Interviewer: The target is 8-oxo-dGTP diphosphatase from Candidatus Chisholmbacteria: MRPNDMKYVAVHGFFVNKKNQLLLLERKETGYMDGYFSVPAGHNESQERVTDAMTREIKEEIGISVQVSMKNLKHVMLRMRDDREYIDYFFLFKLWKGKIVNKEPSKCAQLKWVNASTLPKKTIQYITYAWEKIQHGEPFSQVAEKDGRLILKPRS

The starting minibinder is: MKEIIFKLSGLDEKLKETFYDFAEVLKNQGYSLESQKKYINQMFKHFGLPADEFVESDSKDEVELID

Designer: Every structure and outcome here is a computed prediction; nothing has been measured.

Interviewer: Does E24Y+H46F+L49S make the binder–target association less stable?

Designer: Yes, it is predicted to be less stable, so the starting design remains the parent. The binder's His46 hydrogen-bonds to target Glu85 and Gln142, which a phenylalanine side chain cannot do, and its Glu24 rests against target Met70. Its Leu49 has no lasting contact. The mutant has no reliable placement, so the lost hydrogen bonds are only a suspected cause.

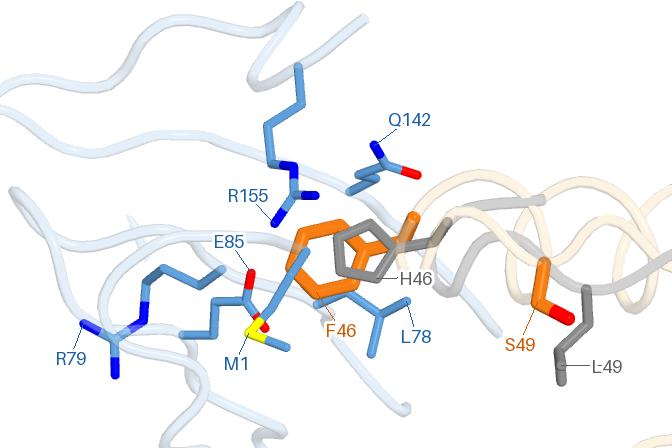
H46F and L49S near target Leu78, Glu85 and Gln142, with old side chains gray, new ones orange and target residues blue. Only one of the repeated predictions is pictured each time, with dashes for its possible hydrogen bonds; the text counts only contacts that most of the models share.

Interviewer: If V25M+L33N were made, would binding suffer?

Designer: No, predicted binding improves greatly, and this becomes the parent. In the binder's first helix, Val25 reaches only target Leu73. The longer, flexible methionine lies along Leu73, Lys74, His75 and Val76 and extends to Pro139. Binder position 33 stays off the target, so that broader packing is the likelier explanation, though neither substitution appears alone.

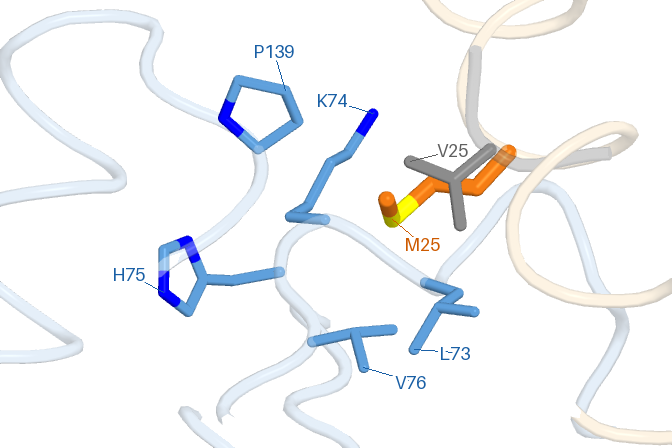
V25M beside target Leu73, Lys74, His75, Val76 and Pro139.

Interviewer: Say whether M25V+L26I raises binding.

Designer: It doesn't; it lowers predicted binding sharply, leaving no dependable model of the complex. Valine gives up the reach of the binder's Met25, while isoleucine changes the shape of Leu26, which sits against target Pro139. Both newcomers branch near the backbone, which helices tend to disfavor, so both may contribute.

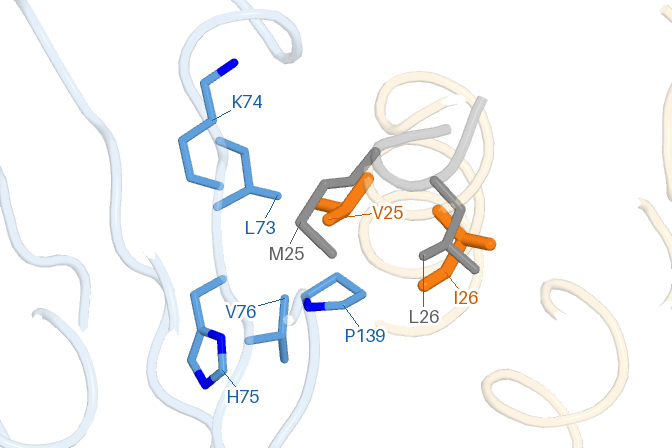
M25V and L26I near target Leu73 through Val76 and Pro139.

Interviewer: Would L15M+Y39D be a gain or a loss for binding?

Designer: A large predicted loss. In the parent, Leu15 touches target Pro3, and Tyr39, in the second helix, leans on target Pro139. Aromatic rings suit proline, whereas aspartate is short and charged. That may be the trouble, but the mutant's position is too uncertain to tell.

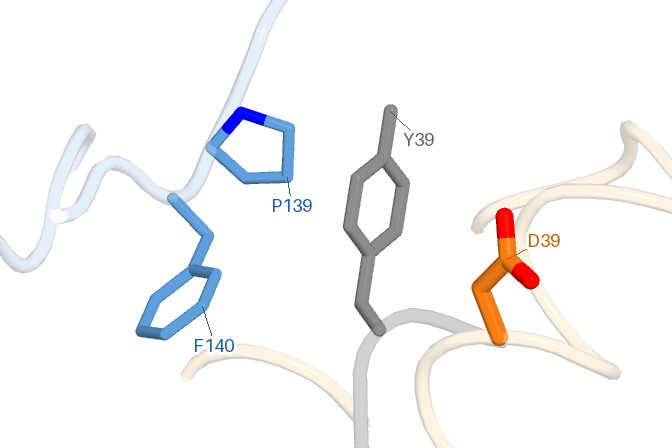
Y39D near target Pro139 and Phe140, with the mutant overlaid on the parent's pose.

Interviewer: Where does N28G+Y31K land relative to the parent?

Designer: On par in the predictions, so the parent stays. The binder's Asn28 only grazes target Met70 and Lys71, leaving glycine little to lose. In the following loop, Lys31 does what Tyr31 does, hydrogen-bonding to the backbone of target Gly137 and lying against Pro139. Its hydrocarbon stem and amino tip apparently stand in for the ring and hydroxyl.

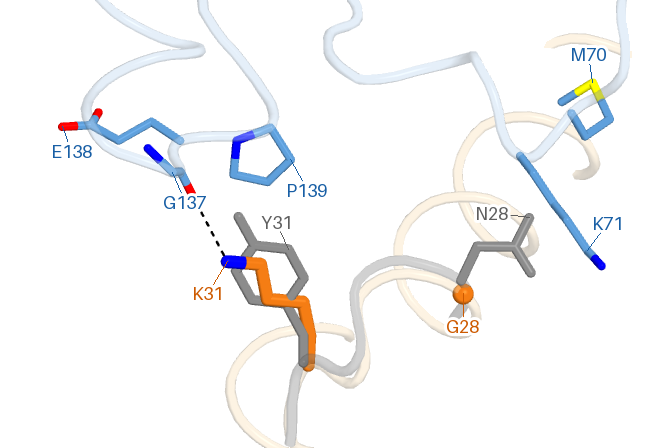
N28G and Y31K near target Met70, Lys71, Gly137 and Pro139.

Interviewer: D21R+Y39V would impair recognition of the target. True?

Designer: True, predicted recognition is severely impaired, and no trustworthy pose emerges. The binder's Asp21 forms a salt bridge with target Arg49, hydrogen-bonds to Tyr89 and contacts Met70. Arginine would put like charges together there. Valine also removes the binder ring beside target Pro139, so charge reversal may not be the whole story.

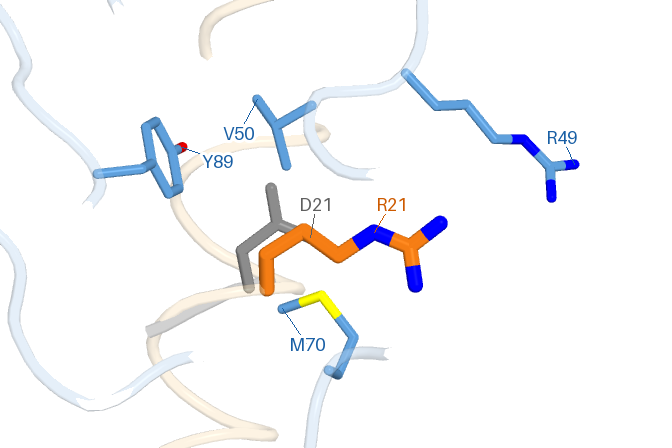
D21R near target Arg49, Val50, Met70 and Tyr89.

Interviewer: Does D21H+E24Q+F47I make the association less stable?

Designer: Yes, modelled stability falls. The binder's His21 keeps the hydrogen bond to target Tyr89 but not the salt bridge to Arg49, and binder Glu17 loses its bridge to that arginine too. Gln24 lets go of target Met70. The smaller Ile47 holds none of the phenylalanine's contacts with target Met1, Pro3, Lys7 and Leu78. Any of these losses could matter.

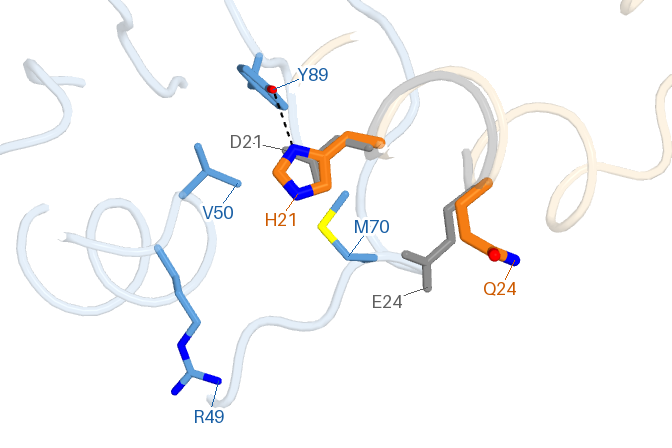
D21H and E24Q near target Arg49, Val50, Met70 and Tyr89.

Interviewer: If L11F+D12T+Q42G were made, would binding suffer?

Designer: Yes, it is expected to. The binder's loop residues Leu11 and Asp12 only brush target Pro3 and Asn4, and their replacements add nothing. Its Gln42 rests on target Phe140, a contact glycine cannot supply. Glycine may also loosen the second helix, making it the leading suspect.

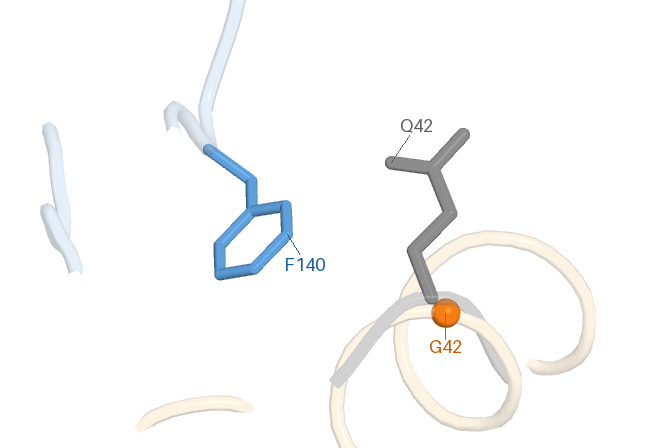
Q42G beside target Phe140.

Interviewer: Say whether K2R+F47W raises binding.

Designer: It does in the predictions, and this is the new parent. The binder's Trp47 keeps the phenylalanine's contacts with target Lys7 and Leu78, adds Ile87, and hydrogen-bonds to Glu85. Tryptophan offers a broad ring with an NH donor, suiting a greasy patch edged by an acid. Binder Leu15 also gains contact with target Lys7. Position 2 remains unengaged, so tryptophan probably drives the gain.

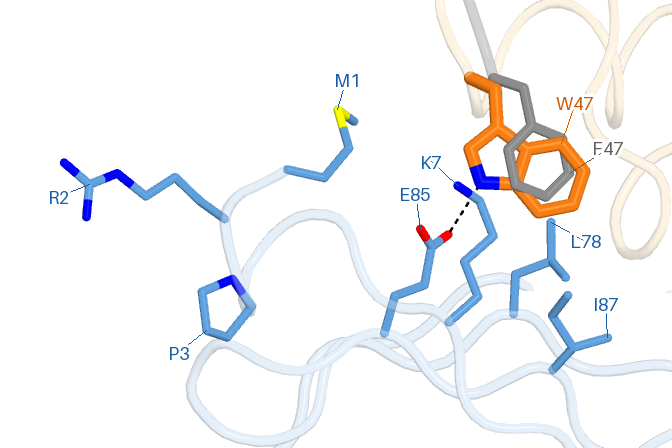
F47W among target Pro3, Lys7, Leu78, Glu85 and Ile87.

Interviewer: Would K14Y+E17M+M43Q be a gain or a loss?

Designer: A heavy loss in predicted binding. The binder's Tyr14 touches target Val9 as lysine does, and Gln43 keeps methionine's contact with target Phe140 while adding Leu78. But uncharged Met17 cannot form the salt bridge to target Arg49. Binder Trp47 also loses its hydrogen bond to Glu85, and binder Gln29 slips from target Leu73 and Lys74, suggesting a wider disturbance.

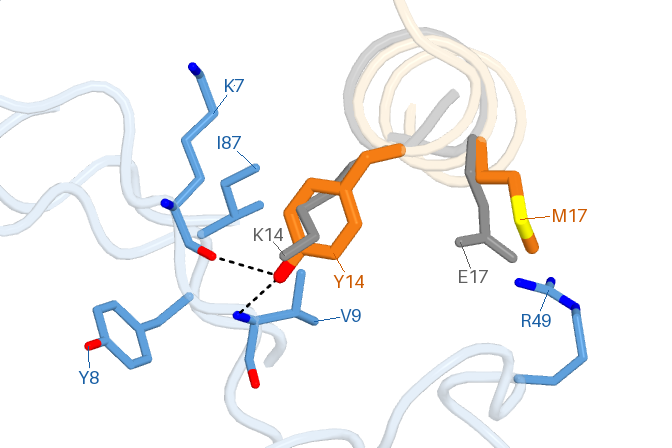
K14Y and E17M near target Val9, Arg49 and Ile87.

Interviewer: Where does E17D+F22Y+Y39R land relative to the parent?

Designer: Below it in predicted binding, despite new contacts. The binder's Tyr22 retains target Val76 and Phe140 and adds Pro139, while its Arg39 stays against Pro139 and pairs with target Glu138. However, Asp17 loses the bridge to target Arg49. It keeps the charge but is a carbon shorter, so reach seems to matter too.

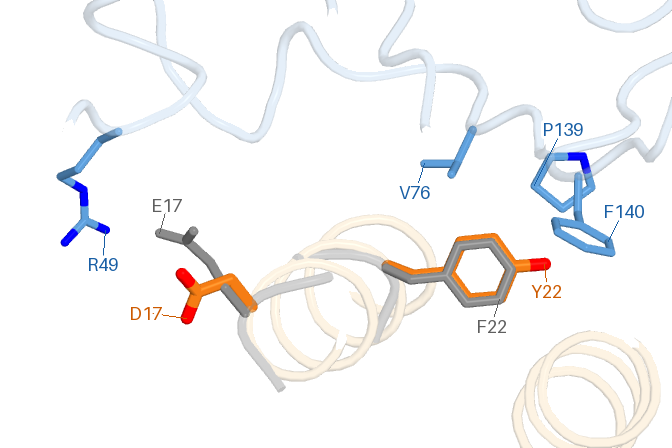
E17D and F22Y near target Arg49, Val76, Pro139 and Phe140.

Interviewer: E17Y+Y39L would impair recognition. True?

Designer: True, and the predicted impairment is large. The binder's Leu39 still meets target Pro139, but Tyr17 only skims target Tyr89, with no bridge to Arg49. Binder Met25 loses target His75, and Gln29 again detaches from target Leu73 and Lys74. The missing bridge is a recurring suspect, though losing the ring at 39 may also cost something.

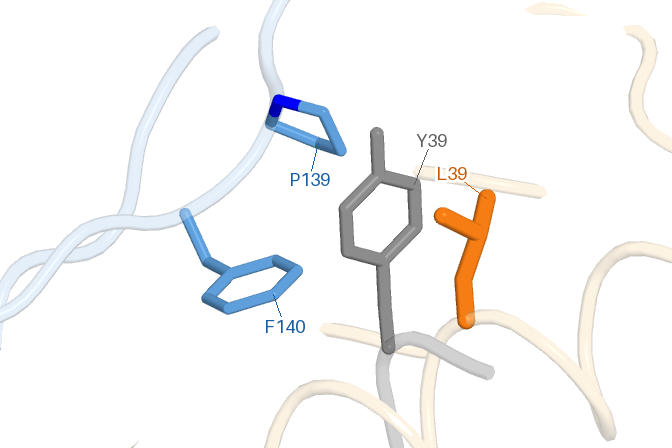
Y39L beside target Pro139 and Phe140.

Interviewer: Does D12S+K14Q+S59E make the association less stable?

Designer: No, it is predicted to become more stable, and this mutant takes over as parent. The binder's Asp12 hardly reaches target Lys7, whereas Ser12 settles against target Asn4 with a backbone hydrogen bond. Gln14 trades lysine's contact with target Val9 for a hydrogen bond to the backbone of Lys7. Binder Glu59 stays clear. Together, the small serine and neutral amide seem to secure the target's N-terminal loop.

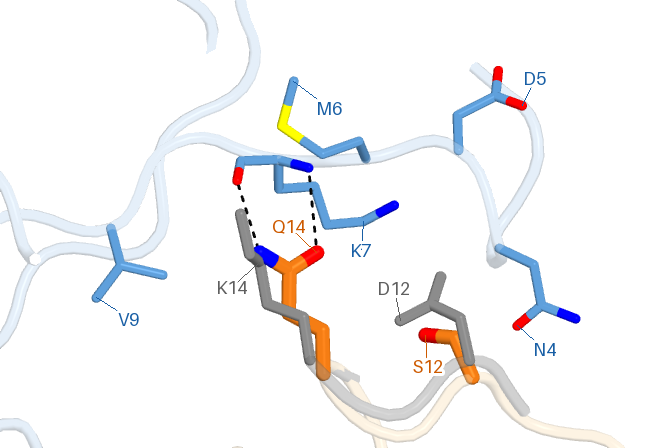
D12S and K14Q near target Asn4, Lys7 and Val9.

Interviewer: If I5K+K38A+K45R were made, would binding suffer?

Designer: No, predicted binding holds steady, and the parent is kept. Binder position 5 is in the first strand, and 38 and 45 are in the second helix. None engages the target consistently before or after, which fits the flat result.

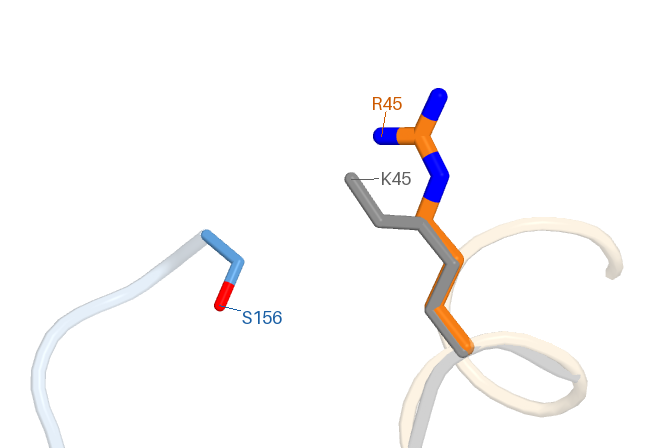
K45R near target Ser156.

Interviewer: Say whether L15F+E24S raises binding.

Designer: It doesn't; predicted binding drops steeply. The binder's Leu15 nestles against target Pro3 and Lys7, but Phe15 holds neither, and binder Gly10 and Ser12 lose their backbone hydrogen bonds to target Asn4. The rigid ring may be too bulky beside that loop. The short Ser24 also retains only a glancing contact with target Met70.

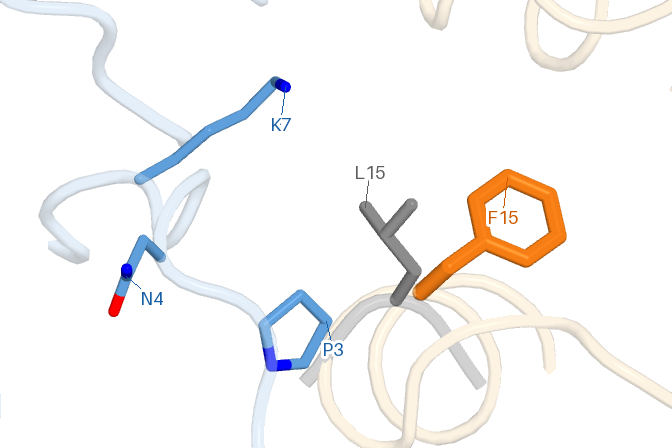
L15F near target Pro3, Asn4 and Lys7.

Interviewer: Would K7R+K38A be a gain or a loss?

Designer: Neither, by prediction, so the parent stands. This Lys7 is the binder's own, in its first strand, and neither position has a lasting target contact before or after. Binder Glu17 loses some packing against target Arg49 but keeps the salt bridge.

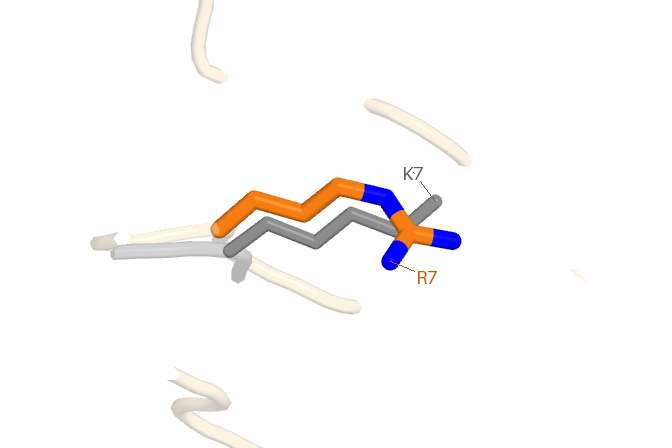
K7R on the binder, with no target residue close enough to be drawn.

Interviewer: Where does Q14N+F22L land relative to the parent?

Designer: Below it in predicted binding. The binder's Asn14 has glutamine's amide on a shorter stem and misses target Lys7, and the backbone hydrogen bonds to target Asn4 disappear too. Leu22 scarcely meets target Phe140, where phenylalanine covers both it and Val76. Each replacement looks too small, though their effects cannot be separated.

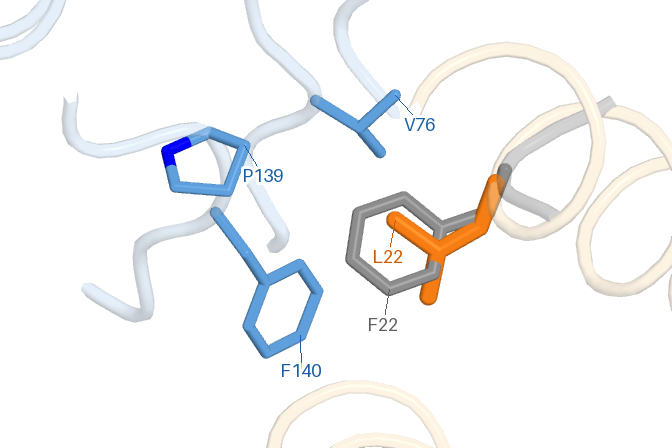
F22L near target Val76, Pro139 and Phe140.

Interviewer: Which design comes out best overall?

Designer: The one carrying K2R+D12S+K14Q+V25M+L33N+F47W+S59E, with a confidently modelled interface and far better predicted binding than the start: MREIIFKLSGLSEQLKETFYDFAEMLKNQGYSNESQKKYINQMFKHWGLPADEFVESDEKDEVELID

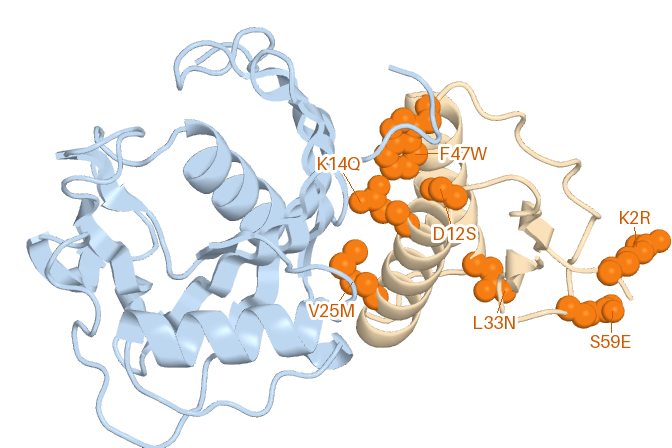
The final complex, with the target pale blue, the binder pale orange and side chains that differ from the start as orange spheres.

Interviewer: What does this target want from a binder?

Designer: The predictions favor large hydrophobic side chains with polar anchors around them. Binder Met25 spans target Leu73 through Val76, while Phe22, Leu26, Tyr39, Gln42 and Met43 cover Pro139 and Phe140. Trp47 and His46 combine rings against target Leu78 with hydrogen bonds to Glu85.

Target Arg49 appears to want acids facing it, glutamate at binder position 17 and aspartate at 21, with Glu24 alongside on target Met70. The target's N-terminal loop suits a small serine at binder position 12, glutamine at 14 and leucine at 15. Binder position 31 accepts tyrosine or lysine, and 5, 7, 38 and 45 tolerate the changes tried.

Because the substitutions come in groups, the cautions are inferences. The predictions favor avoiding a shorter or uncharged residue at 17, a neutral or positive one at 21, a bulky ring at 15, and the loss of Tyr39 or His46. They also argue against shrinking the side chains at 14, 22, 25, 42 and 47, where contact with the target seems to depend on reach.